Side-chain substitutions in a minibinder against HypA

A phenylalanine on a helix was the only aromatic residue in the site studied on hydrogenase maturation factor HypA, from unclassified Ignavibacteria. The rest of this mostly helical surface mixed aliphatic, polar and acidic side chains.

The target sequence was: MHELSLAQEIISITEQYYSSDNNERVKSIKVKIGKLQNVLPDSLEFCFNALIQNSKMENAKMMIEHVPIKLECKNCGNISEQDGYLFACPKCGCSAITVISGNELTVSEIEFENVSNNKEVLN

The starting 89-residue minibinder was: SPELLAPVVVNIEGARVVILLYKDGGEYKLFIIIKRKGGFEFETFEFIYDVNKYTSKDIIREGIKYLEENEDSEIAKRIIEILKELLKQ

Predicted starting complex, target first:
């Protein structure tokens, strides 16, 4: 289950940034996901939303930024964007390439909020 | 899109336990996910069965059988109780 494993990893990364403040909650999470991760966004959101129930992330909004596949040719240095599995330099035809983006799984932003314990205001 | 049949989220002895039972395409999927207190890792048990050969209750029974045979923790005993309640529905 690829999307379940990704959701678990995103949660684990986010938890490393928690403070000791019990009133702190996660409002939103921005995640960069490379196209080589082969993610179905709806499935990832389904898994994430199920896993965050009854946690500091409950009701957190996950925003996904997709990162394209970029290749650098070892022969001519050309950088190209690909949308598939055929990795060859479009300029010189060389198959000696380096994948320079498209494998990301990064939590790039976490927005926290404080949930106050509704202070009673007596009149 | 996946259709969630029986989501359960509970805390057992400081561990967060998530039980996901859903239908996705031609498969029933049961995941039992345990996140222990103070840890960053998830323990995951998965059971995936063809909807043309098995019912959702069959996959719950497989989960119970696996836990009874392979786990002897208080967390596992509580998960087995939850799965047995799902069978009654």
């Amino acid at each position: 289950m690829h999307e379940l494993s990704l959701a678990q990893e995103i949660i684990s990364i986010t938890e490393q940034y928690y403070s000791s403040d019990n009133n702190e909650r996660v409002k939103s999470i921005k995640v960069k996901i490379g196209k080589l991760q082969n993610v179905l966004p709806d499935s990832l959101e389904f898994c994430f939303n199920a896993l965050i129930q009854n946690s500091k992330m409950e009701n957190a909004k996950m925003m996904i930024e997709h990162v394209p596949i970029k290749l650098e040719c070892k022969n001519c240095g050309n950088i190209s964007e690909q949308d598939g599995y055929l990795f060859a330099c479009p300029k010189c035809g060389c198959s000696a390439i380096t994948v320079i983006s498209g494998n990301e799984l990064t939590v790039s932003e976490i927005e926290f909020e404080n949930v106050s314990n509704n202070k009673e205001v007596l009149n | 899109s996946p259709e969630l049949l029986a989501p359960v989220v509970v805390n057992i002895e400081g561990a967060r336990v998530v039980i996901l039972l859903y239908k996705d395409g031609g498969e029933y999927k049961l995941f039992i996910i345990i996140k222990r207190k103070g840890g960053f890792e998830f323990e995951t048990f998965e059971f995936i069965y063809d909807v043309n050969k098995y019912t959702s209750k069959d996959i719950i029974r497989e989960g119970i059988k696996y836990l009874e045979e392979n786990e002897d923790s208080e967390i596992a005993k509580r998960i087995i109780e939850i799965l047995k309640e799902l069978l009654k529905q």

All structures and effects on binding were computed with a model, and none was measured. The starting design, which could not be placed reliably on HypA, served as the first running best. HypA residues are marked "target" below, and all others belong to the binder.

The first variant combined L4->E in strand 1 with K29->Y in strand 3, and predicted binding was improved. The binder now took a defined position, with E4 against target F46, while Y29 made no lasting contact. Neither substitution was tested alone, so the gain could not be assigned. Both entered the running best.

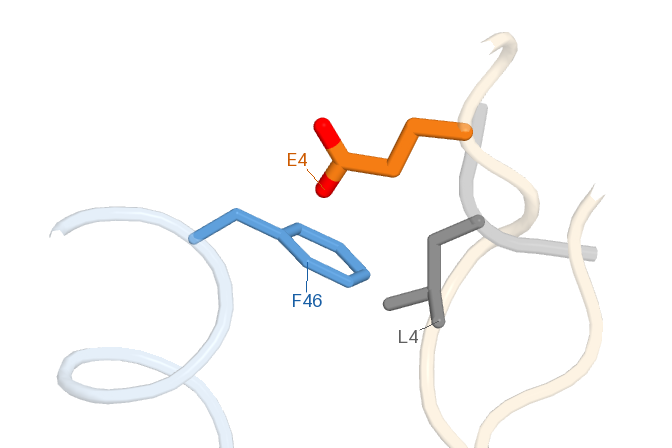
L4->E beside target F46, with the old side chain in gray, the new one in orange and target residues in blue. Here and below, any dashes link polar atoms that lie close in one sampled model; the description keeps to bonds found in a majority of the models.

R16->A, in strand 2, was predicted to destabilize the complex severely. The arginine had hydrogen-bonded to the backbone of target L51 and Q53 and rested against target N54. Alanine has neither the reach nor the side-chain donors for this, which probably explains why the binder could no longer be placed with confidence.

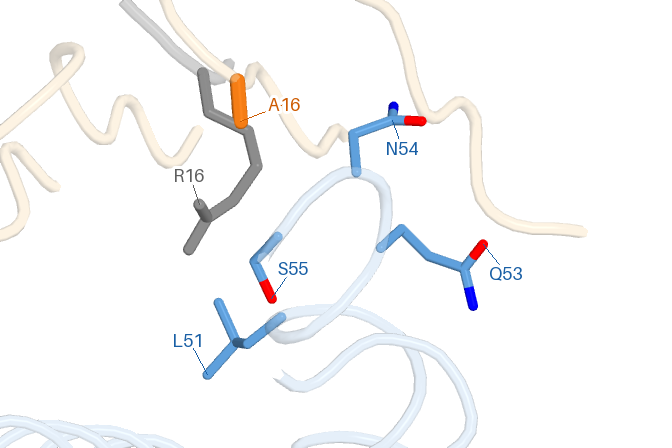
R16->A with target L51, Q53, N54 and S55.

With K35->H in strand 3, predicted binding was greatly reduced. K35 had formed a salt bridge with target E15, and the variant had no reliable binding mode. Histidine, shorter and mostly uncharged at neutral pH, was presumably a poor partner for the carboxylate.

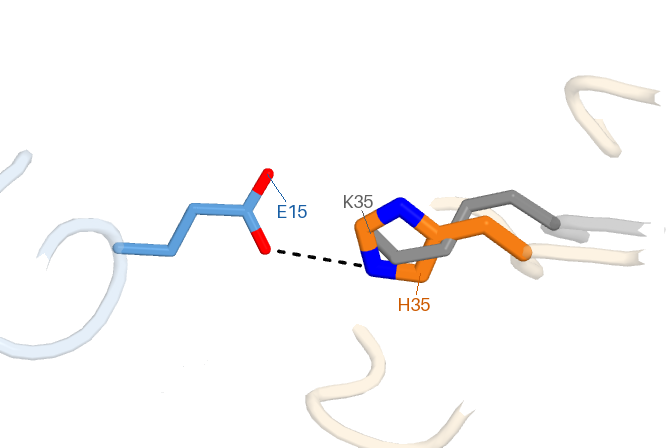
K35->H with target E15.

Y22->F, in strand 2, was predicted to stabilize the complex and was carried forward. Either ring lay against target M1 and F46, so removing the hydroxyl may simply have suited these nonpolar neighbors. Elsewhere, P2 met target S43 and E46 gained a hydrogen bond to the backbone of target M1, while V18 left target A50 and L20 left target F46. A small shift in seating may therefore have contributed.

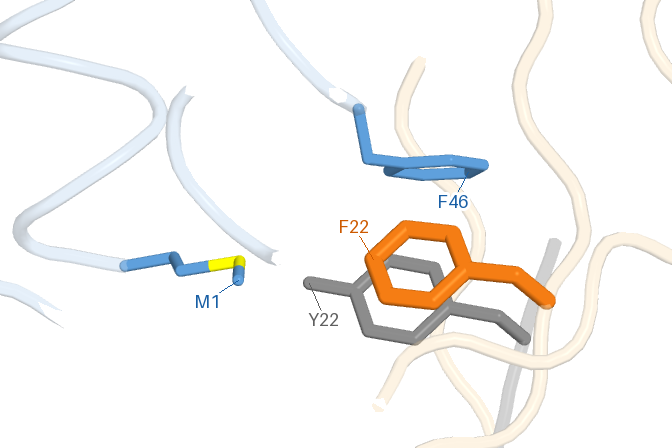
Y22->F with target M1 and F46.

Predicted binding was reduced by V9->E in strand 1. Glutamate kept valine's contacts with target Q53 and N54 and added a hydrogen bond to the latter, but R16 lost its contact with that asparagine. The new bond perhaps failed to repay the cost of drawing a charge partly out of water.

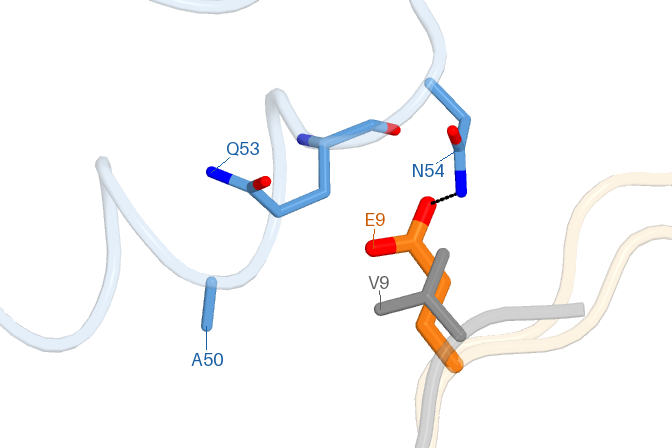
V9->E with target A50, Q53 and N54.

Pairing F42->N in a loop with E46->V in strand 4 sharply reduced predicted binding. F42 had leaned on target Q8 and I11, and E46 had bonded to the backbone of target M1. With the ring and the carboxylate both gone, no dependable placement remained, and either loss could have been responsible.

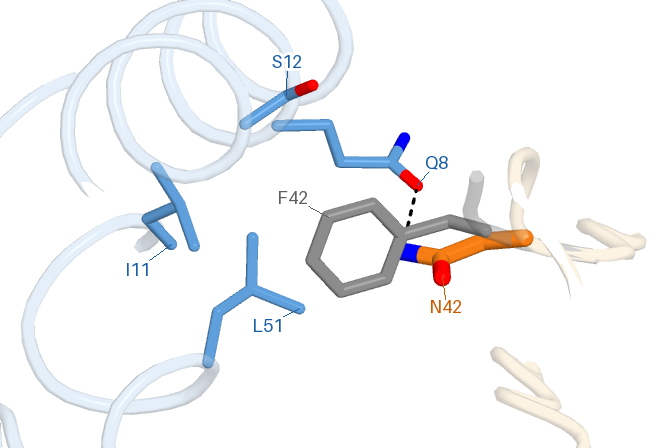
F42->N with target Q8, I11, S12 and L51.

P2->L in the N-terminal loop, together with R16->T, was predicted to destabilize the complex. Proline had touched target S43 and F46, whereas leucine reached only the phenylalanine. Threonine, probably too short, kept none of arginine's contacts, and F40 also separated from target Q16. The share of each substitution was unresolved.

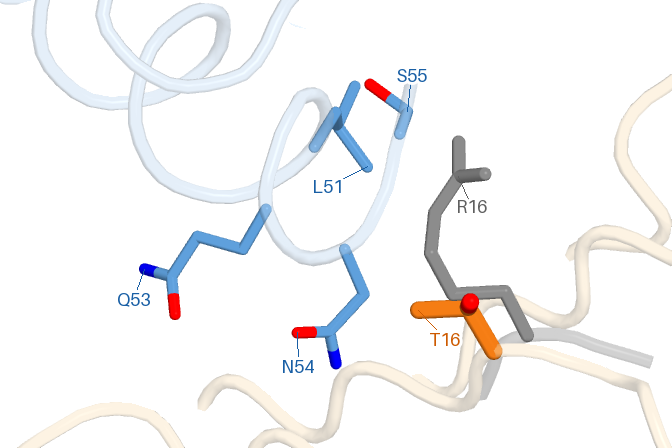
R16->T with target L51, Q53, N54 and S55.

For S1->V at the N-terminus with N11->H in strand 1, predicted binding was reduced. Histidine lay more fully against target N54 than asparagine had, but valine lacked the hydroxyl of serine and made no equivalent of its hydrogen bond to target D42. P2 also lost target S43 and F46, and E4 lost target F46, suggesting that the start of the chain had loosened.

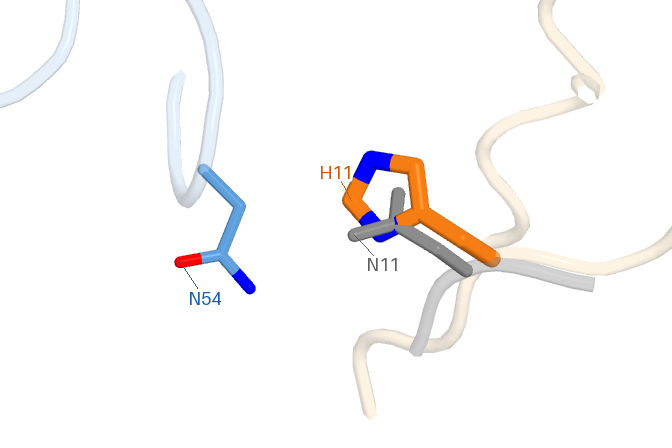
N11->H with target N54.

A variant carrying F40->Y in a loop and E46->I was predicted to destabilize the complex. Tyrosine retained the hydrogen bond from the binder's backbone to target S12, but gave up phenylalanine's contacts with target E15 and Q16. Isoleucine traded the bond to target M1 for nonpolar contact with target L4, and R16 lost its bond to target Q53. These losses apparently outweighed the new packing.

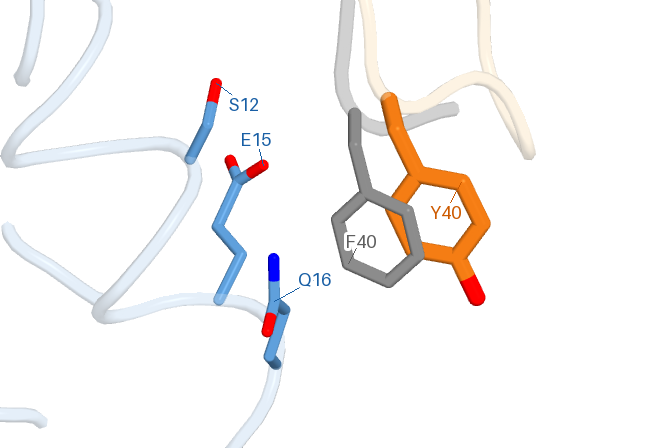
F40->Y with target S12, E15 and Q16.

P7->L, in strand 1, improved predicted binding and joined the running best. Proline had made no persistent contact, and leucine only grazed target A50 and Q53. However, L20 regained target F46, and E46 settled against target L4. Since proline lacks the backbone NH used in sheet pairing, the benefit may have come from a more regular strand.

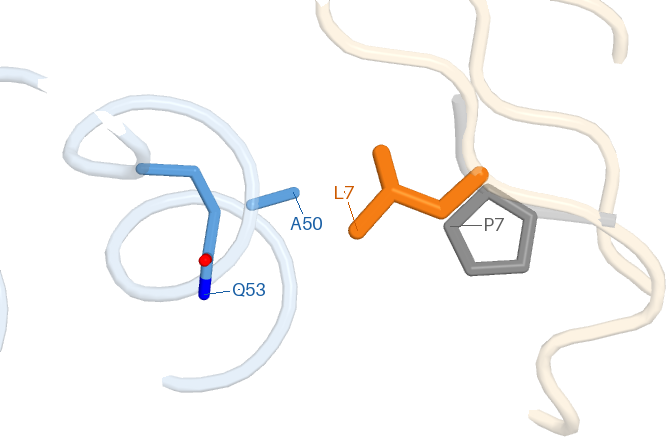
P7->L with target A50 and Q53.

Predicted binding was greatly reduced when F42->L accompanied T44->M in strand 4. Leucine still met target Q8 but no longer reached target I11. Methionine lost threonine's hydrogen bond to target Q8 and merely brushed target L4. I33 also came away from target L4 and L51, and V9 from target N54, so the pair seemed to disturb the fit well beyond its own positions.

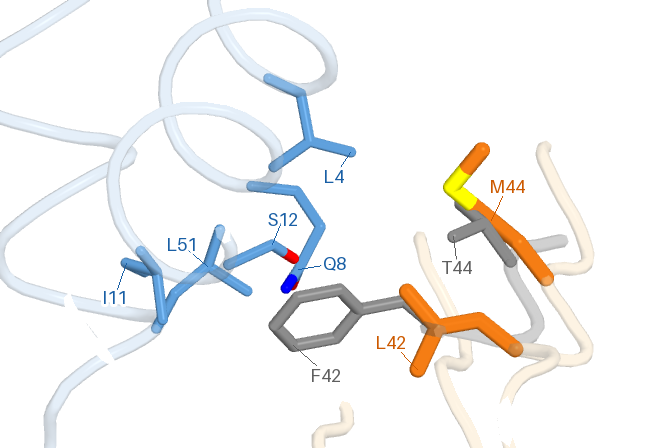
F42->L and T44->M with target L4, Q8, I11, S12 and L51.

K35->E was predicted to destabilize the complex strongly. The salt bridge to target E15 disappeared, along with the contacts of V9 with target Q53 and N54 and of F42 with target I11. Like charges may have repelled, but histidine had also fared badly, so loss of the positive charge was the simplest shared explanation.

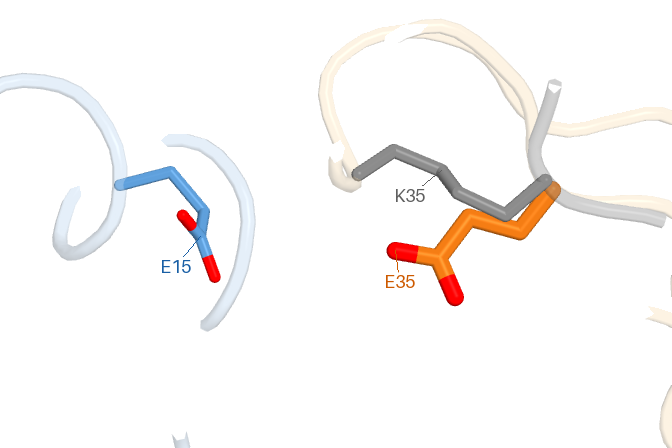
K35->E with target E15.

Together, E4->Y and F22->I reduced predicted binding by a wide margin. Tyrosine kept target F46 and added contact with target M1 and a hydrogen bond to target S43. Isoleucine held target M1 but lost target F46, while P2 lost target S43 and F46 and V9 lost target N54. Crowding at position 4, the missing ring at position 22, or both could have been the cause.

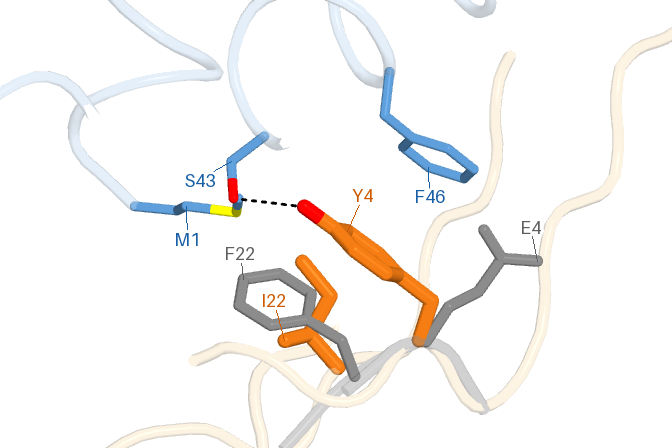
E4->Y and F22->I with target M1, S43 and F46, the old binder superimposed on the new pose.

I33->V, in strand 3, left predicted binding essentially unchanged. Shorter by one carbon, valine stayed against target L51 but lost target L4, a contact that seemed dispensable here. The running best kept isoleucine.

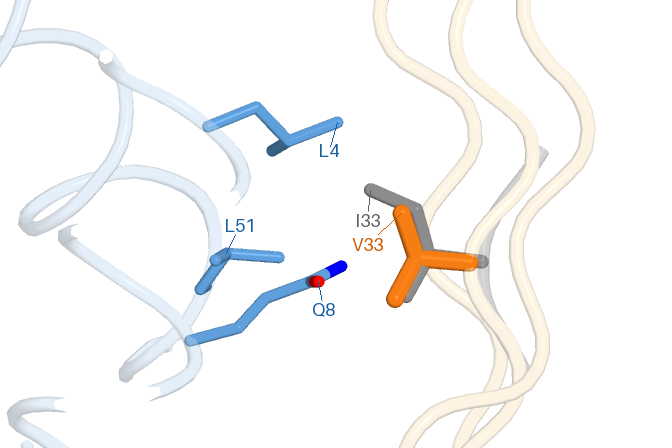
I33->V with target L4, Q8 and L51.

Combining D24->K in strand 2 with F42->L was predicted to destabilize the complex greatly. Aspartate had only skimmed target M1 and S43, and lysine formed a hydrogen bond to that serine. Leucine again missed target I11, while T44 lost its bond to target Q8, I33 lost target L51, and V9 lost target N54. The resemblance to the earlier F42->L variant cast suspicion on that substitution without isolating it.

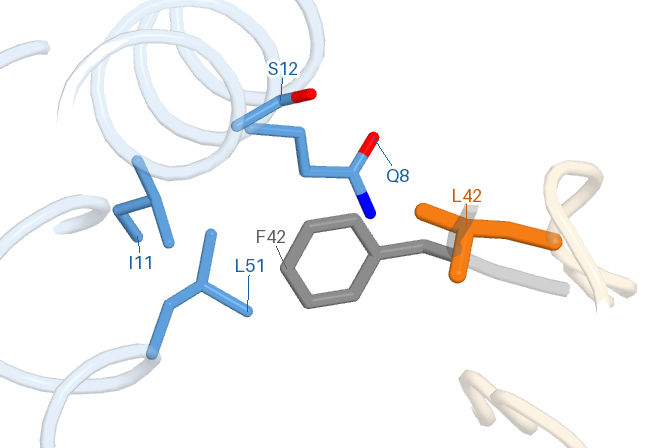
F42->L with target Q8, I11, S12 and L51.

With R16->M, predicted binding was reduced. Methionine made only glancing contact with target L51 and Q53, where arginine had bonded to the backbone, and E46 lost target L4. Length alone appeared insufficient, presumably because backbone carbonyls need a hydrogen-bond donor.

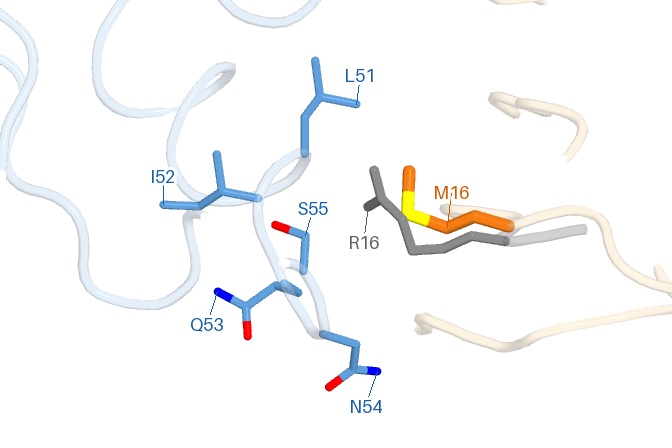
R16->M with target L51, I52, Q53, N54 and S55.

D24->L and the loop substitution G39->S were together predicted to stabilize the complex, and both were kept. Leucine touched target M1 and S43 as lightly as aspartate had, and serine just reached target E15, where glycine had made no stable contact. These faint contacts did not explain the gain.

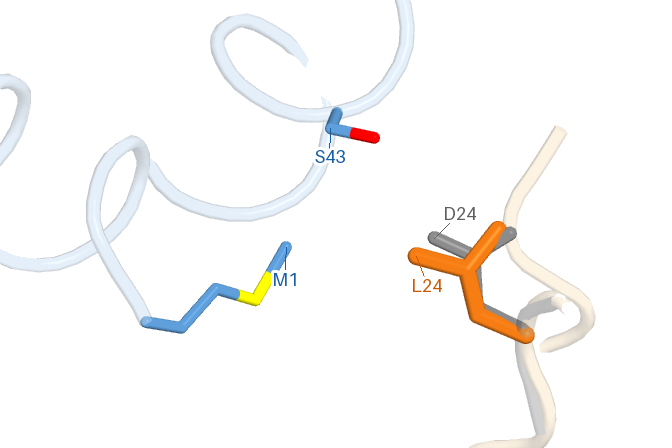
D24->L with target M1 and S43.

E4->W with I33->V left predicted binding much reduced. Tryptophan extended from target F46 to target A50, valine again lost target L4, and V18 gained target L51. Meanwhile, P2 lost target D42, L20 lost target F46, and E46 lost target L4. Because I33->V alone had been neutral in an earlier running best, the bulky indole was the likelier cause.

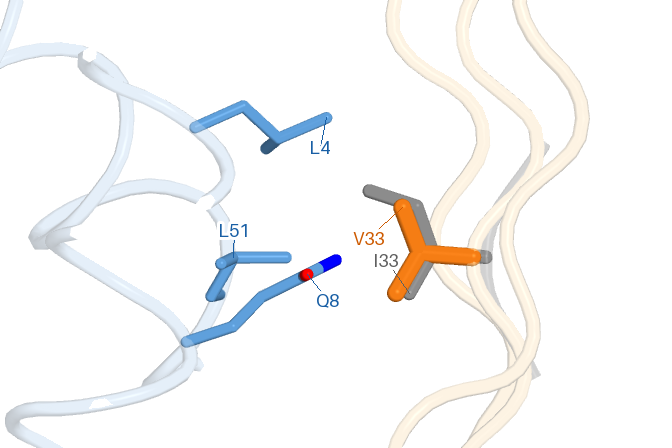
I33->V with target L4, Q8 and L51.

E4->H was predicted to destabilize the complex. Histidine lay against target F46 as glutamate had, and R16 gained a hydrogen bond to the backbone of target Q53, so the contacts offered no reason for the decline.

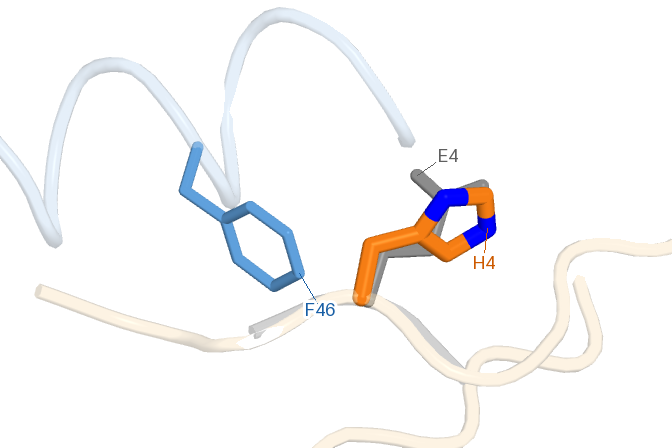
E4->H with target F46.

The best design overall carried L4->E, P7->L, Y22->F, D24->L, K29->Y and G39->S. Its predicted binding was greatly improved over the start, and its interface was modelled with confidence.

Its sequence was: SPEELALVVVNIEGARVVILLFKLGGEYYLFIIIKRKGSFEFETFEFIYDVNKYTSKDIIREGIKYLEENEDSEIAKRIIEILKELLKQ

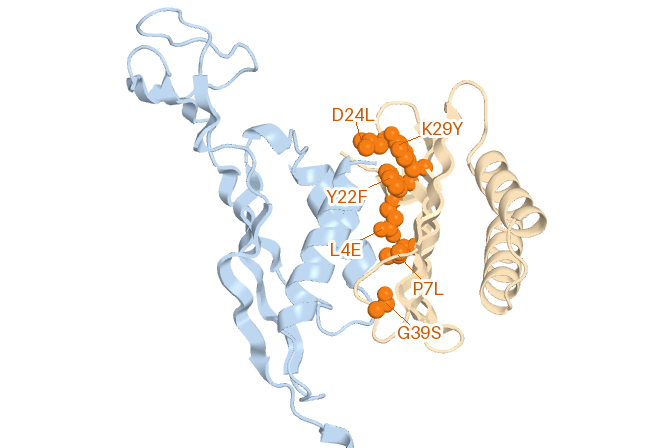
The whole final complex, with the target in pale blue, the binder in pale orange and side chains that differ from the start as orange spheres.

The predictions favored a nonpolar sheet face bordered by specific polar anchors. L20, F22, F31 and I33 covered target M1, L4, F46, A50 and L51, with P2 and E4 also meeting target F46. Phenylalanine was preferred to tyrosine at position 22, and position 33 accepted isoleucine or valine. The best-supported anchors were arginine at 16, a long donor for the backbone around target L51, and lysine at 35, a positive charge opposite target E15. Paired substitutions gave less direct support for phenylalanines at 40 and 42 along the target helix from Q8 to Q16, threonine at 44 for target Q8, and glutamate at 46 for the backbone of target M1.

The predictions argued against replacing either anchor, and against proline at 7, glutamate at 9 and histidine at 4. Larger rings at 4 and smaller side chains at 42 also looked unfavorable, although they were tested only in pairs. Preserving the existing fit was generally favored over adding a local contact at the expense of others.